Mutating a nanobody against a JAB1/MPN/MOV34 domain

An arginine projecting from a helix was the most distinctive residue of this site, with framework, CDR1, CDR2 and CDR3 residues of the starting nanobody gathered around it. The target was a JAB1/MPN/MOV34 metalloenzyme domain-containing protein from Sphingomonadales. All structures and outcomes here were computational predictions, untested by experiment.

Target sequence: MWVMEIEVTSAVLKRLRSEAERAAPEECCGILLGGGNSIADALPAANVAQDPRRHFEVDPQTLVDAHRAARAGGPEVAGYYHSHPMGPAFPSATDRAMASGDGRIWAIIGKDDVTFWRDGEEGFLRLSCRLRER

Starting nanobody: QVQLQESGGGLVQPGGSLRLSCAASGLTSSIGFMSWYRQAPGKERELVATTSISGGSTQYADSVKGRFTISRDNAKNTVSLQMNSLKPEDTAVYYCNLDALELVLMRDYWGQGTQVTVSS

Residues were numbered sequentially along each chain, without an antibody scheme, making that arginine R71. Each step added a mutation to the template, the best design up to that point.

The first step was G32N in CDR1, where glycine had no consistent contact with the target. The mutation was predicted to destabilize the complex and was dropped. No reliable binding pose emerged, and the contacts offered no explanation.

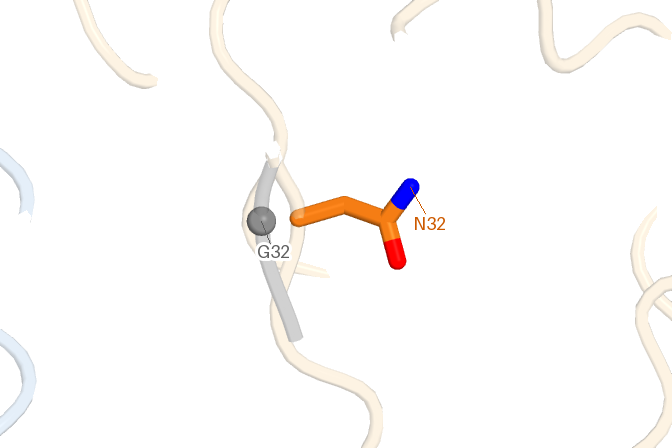
G32N is shown with the old residue gray and the new one orange; target residues, blue in close-ups, were too distant to draw. Each close-up shows one of several predicted models, with close polar atoms joined by dashes; only those that persist from model to model count as bonds in the text.

L105Y replaced a CDR3 leucine that rested against the target's Y80 and W106. It was predicted to destabilize the complex, so leucine stayed. The variant could not be placed with confidence; perhaps the ring's size or its hydroxyl suited this nonpolar patch poorly.

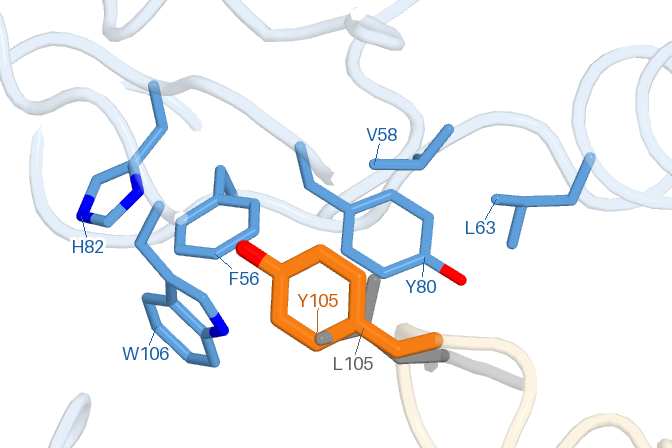
L105Y is shown with target residues including F56, Y80, H82 and W106.

L105N exchanged the same leucine, beside Y80 and W106, for a small amide. Predicted destabilization of the complex ruled this out too. The pose was again uncertain, plausibly because asparagine was costly to strip of water and offered little nonpolar surface.

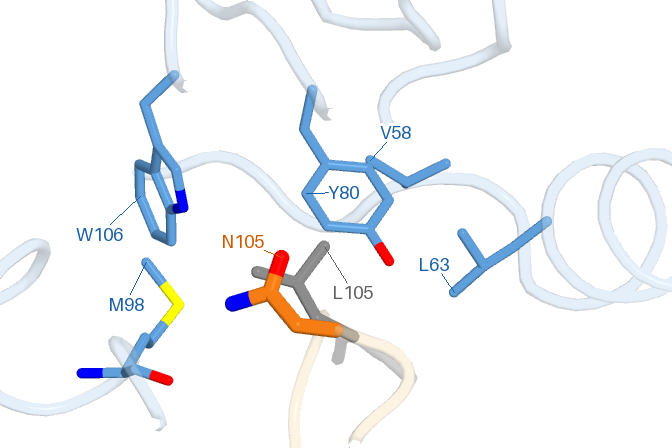
L105N is overlaid on the template's pose near target Y80, M98 and W106.

V104F enlarged the neighboring valine, which touched the target's E57 and M98. It was predicted to stabilize the complex and entered the template. The ring lay against E57, while binder L105 gained contact with M98 and binder R107 hydrogen-bonded to the M98 backbone. The larger side chain may have helped seat the whole loop.

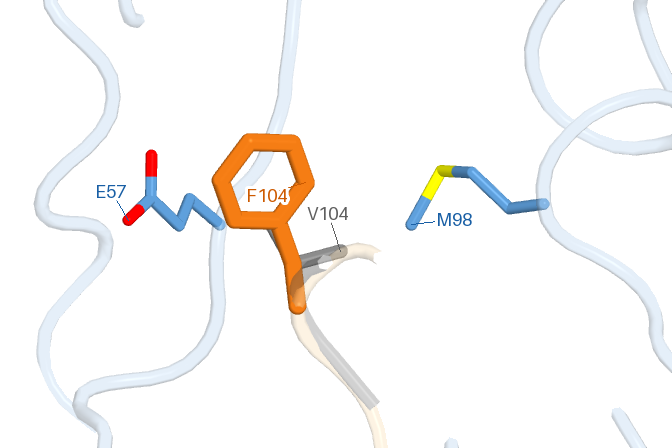
V104F is shown with target E57 and M98.

In CDR1, F33R replaced a ring lying across V64, H67, R68 and R71 on the target helix. The prediction was a strongly destabilized complex, and phenylalanine was retained. No dependable pose was found. Arginine probably sacrificed the ring's packing while bringing positive charge next to the target's arginines.

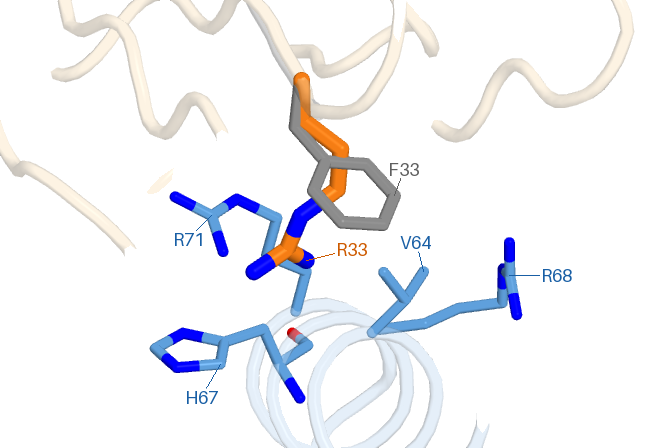
F33R is overlaid on the template's pose beside target V64, H67, R68 and R71.

L101F altered a CDR3 leucine that only grazed the target's P60 and L63. Predicted stability was essentially unchanged, so the template kept leucine. The ring did settle against both residues, and binder S35 gained a hydrogen bond to R71, but these extra contacts brought no evident benefit.

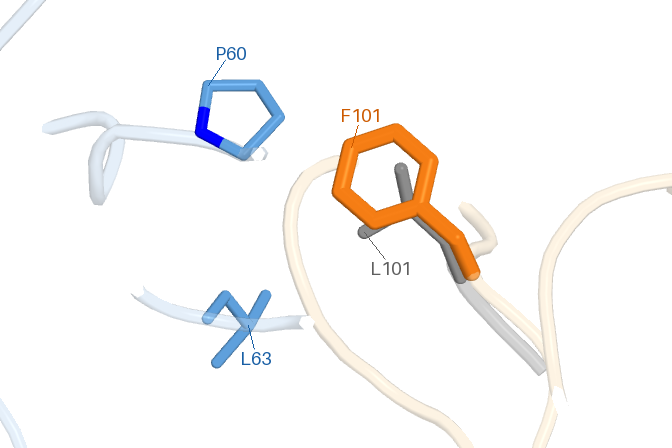
L101F is shown with target P60 and L63.

D99N neutralized a CDR3 aspartate that hydrogen-bonded to the target's H67, leaned on R71 and formed salt bridges with R71 and R104. It was predicted to stabilize the complex greatly and was carried forward. Asparagine preserved the H67 bond and the R71 packing. Binder D108 gained a salt bridge to R71, while binder M106 lost its backbone hydrogen bond to R104. Possibly, burying the aspartate's charge had cost more than its salt bridges repaid, and D108 could balance R71 more cheaply.

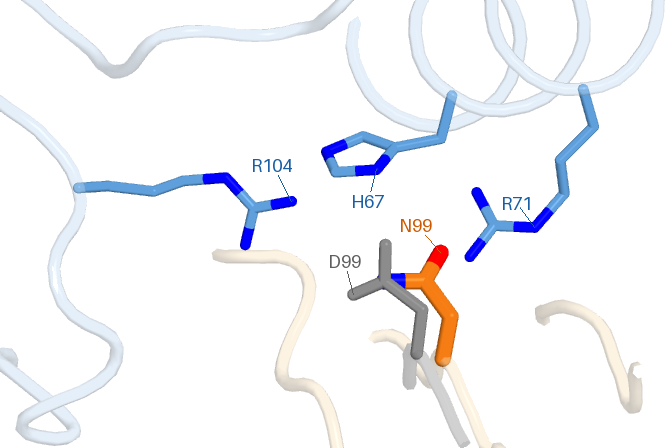
D99N is shown with target H67, R71 and R104.

Next, I31E put an acid in place of a CDR1 isoleucine that brushed the target's V64. Predicted to destabilize the complex severely, it was discarded. The nanobody adopted a different pose, with E31 forming a salt bridge to target R126. The added charge may have favored this poorer arrangement over the original one.

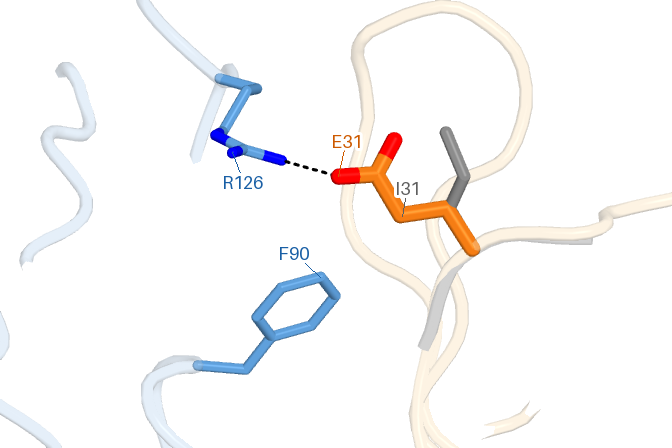
I31E is shown near target F90 and R126, with the template overlaid on the variant's pose.

F104D swapped the binder ring beside target E57 for a carboxylate. A large predicted destabilization of the complex left the template as it was. The pose changed here too, with D104 meeting target R126 through a salt bridge and a hydrogen bond between backbones. Repulsion from E57 and loss of the ring likely disfavored the earlier placement.

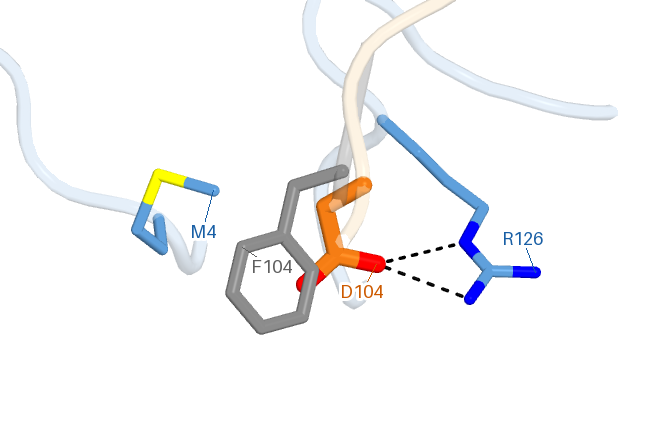
F104D is shown near target M4 and R126, with the template overlaid on the variant's pose.

L105F revisited the leucine that now touched the target's Y80, M98 and W106. The mutation was predicted to stabilize the complex and joined the template. Phenylalanine kept those partners and reached F56, although binder R107 lost contact with target S100. Together with the tyrosine and asparagine results on the starting template, this suggested a pocket with room for a ring but little tolerance for polar groups.

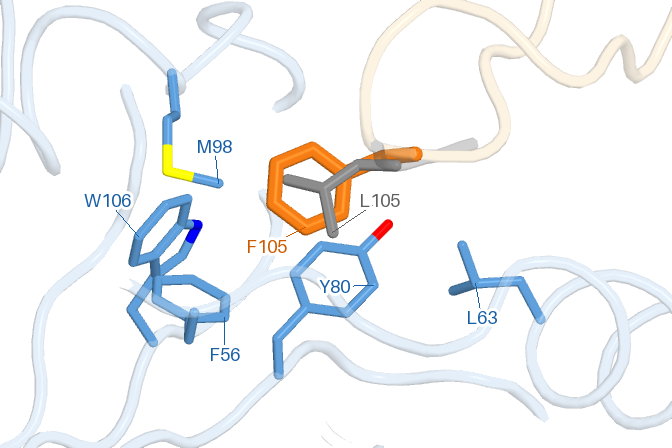
L105F is shown with target F56, L63, Y80, M98 and W106.

In CDR2, Q59L replaced a glutamine that sat against the target's A72. The complex was predicted to be greatly destabilized, and glutamine stayed. The pose shifted, leaving leucine in only faint contact with target R54. Glutamine's reach and polar tip may have suited this position better, though the contacts did not explain so large an effect.

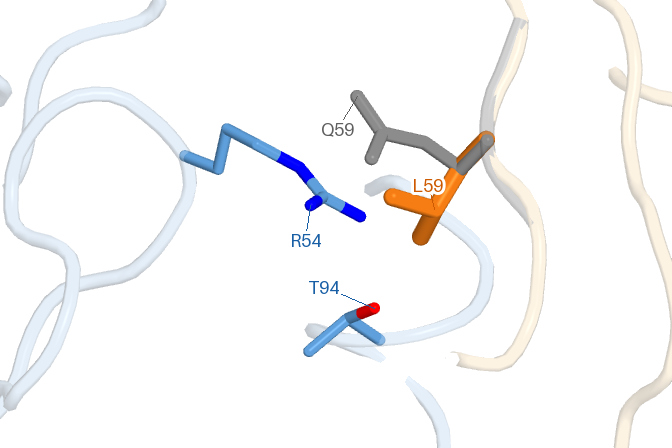
Q59L is shown near target R54 and T94, with the template overlaid on the variant's pose.

M106F changed a CDR3 methionine nestled against the target's L63, V64 and H67. It was predicted to destabilize the complex and was not kept. The ring touched the same residues, but binder F33 lost contact with V64, suggesting that flexible methionine shared this stretch of helix more easily.

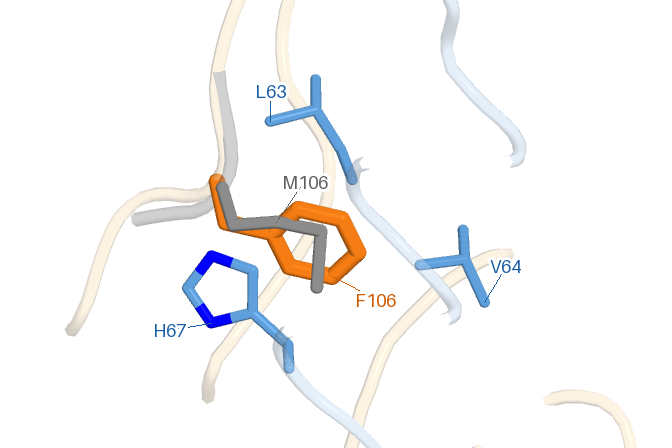
M106F is shown with target L63, V64 and H67.

F104I replaced the binder phenylalanine that by now contacted both E57 and M98 of the target. Strong destabilization of the complex was predicted, so the ring remained. Isoleucine kept both partners and binder R107 regained target S100, so the contacts alone gave no reason. Like the original valine, isoleucine branched next to the backbone, which may have suited the loop poorly.

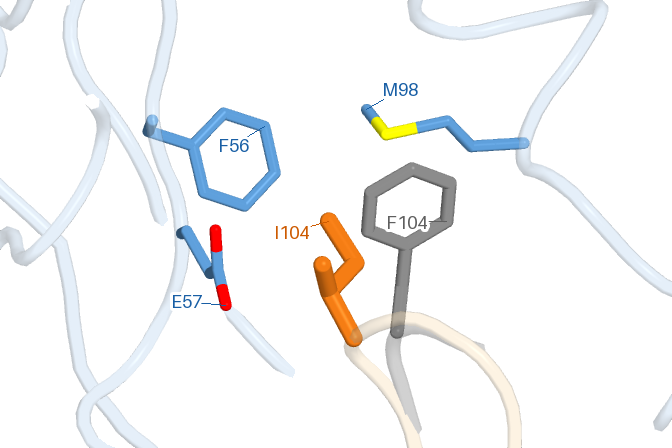
F104I is shown with target F56, E57 and M98.

F104G removed that side chain from beside E57 and M98 altogether. This too was predicted to destabilize the complex sharply and was rejected. The pose became uncertain, probably because glycine both gave up the packing and loosened CDR3.

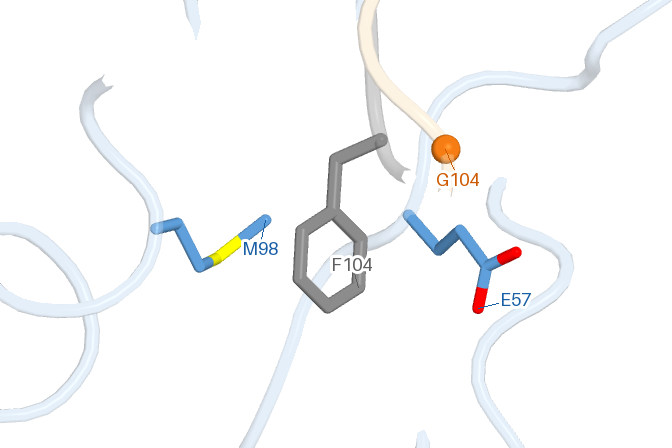
F104G is overlaid on the template's pose beside target E57 and M98.

F104M traded the same ring, against E57 and M98, for a long unbranched chain. The template again stood, as the mutation was predicted to destabilize the complex, though less than isoleucine or glycine. Methionine held both contacts and perhaps supplied the ring's reach without its broad, rigid face.

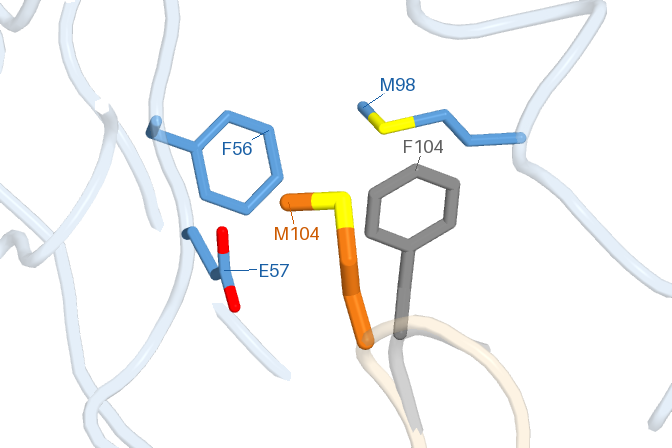
F104M is shown with target F56, E57 and M98.

S35Q lengthened a CDR1 serine that lay just within reach of the target's R71. It was predicted to destabilize the complex substantially and was set aside. Glutamine pressed against R71 and hydrogen-bonded to it, but binder F33 lost H67 and R71, and binder T50 also lost R71. The longer side chain apparently crowded out more valuable packing.

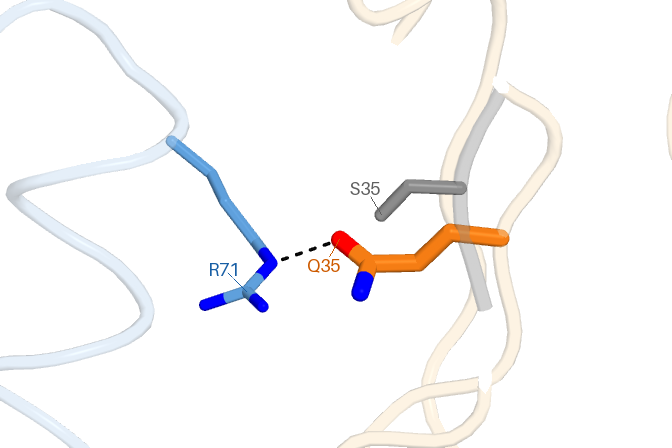
S35Q is shown with target R71.

The best design combined D99N, V104F and L105F. Its interface was modelled with confidence, and its complex was predicted to be far more stable than the starting one.

Final nanobody: QVQLQESGGGLVQPGGSLRLSCAASGLTSSIGFMSWYRQAPGKERELVATTSISGGSTQYADSVKGRFTISRDNAKNTVSLQMNSLKPEDTAVYYCNLNALELFFMRDYWGQGTQVTVSS

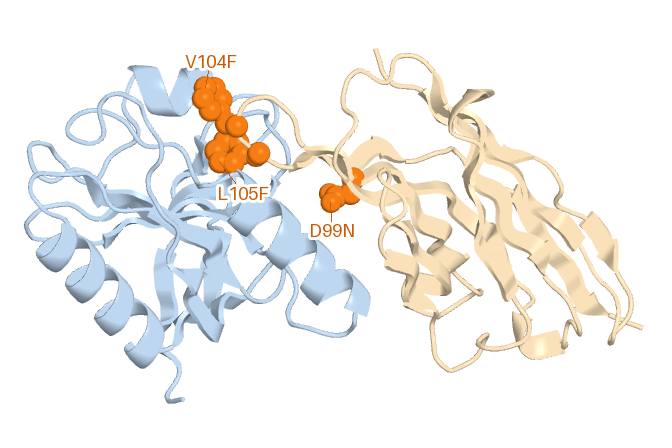
The whole final complex is shown with the target pale blue, the binder pale orange and the side chains from D99N, V104F and L105F as orange spheres.

On the target helix, the predictions favored an aromatic binder F33 across V64, H67, R68 and R71, alongside a flexible, nonpolar M106. Around target R71, they favored packing from binder L47 and T50, a small residue at 35, a neutral N99 hydrogen-bonded to H67, and an acidic D108 paired with R71 and R104. Glutamine was preferred to leucine at binder position 59, beside target A72. In CDR3, phenylalanine did best both at 104, against target E57 and M98, and at 105, among target F56, Y80, M98 and W106.

The predictions disfavored acids at binder positions 31 and 104, arginine at 33, asparagine at 32, smaller side chains at 104, polar groups at 105, and added bulk at 35 or 106. New hydrogen bonds and salt bridges did not pay when they displaced the packing already in place.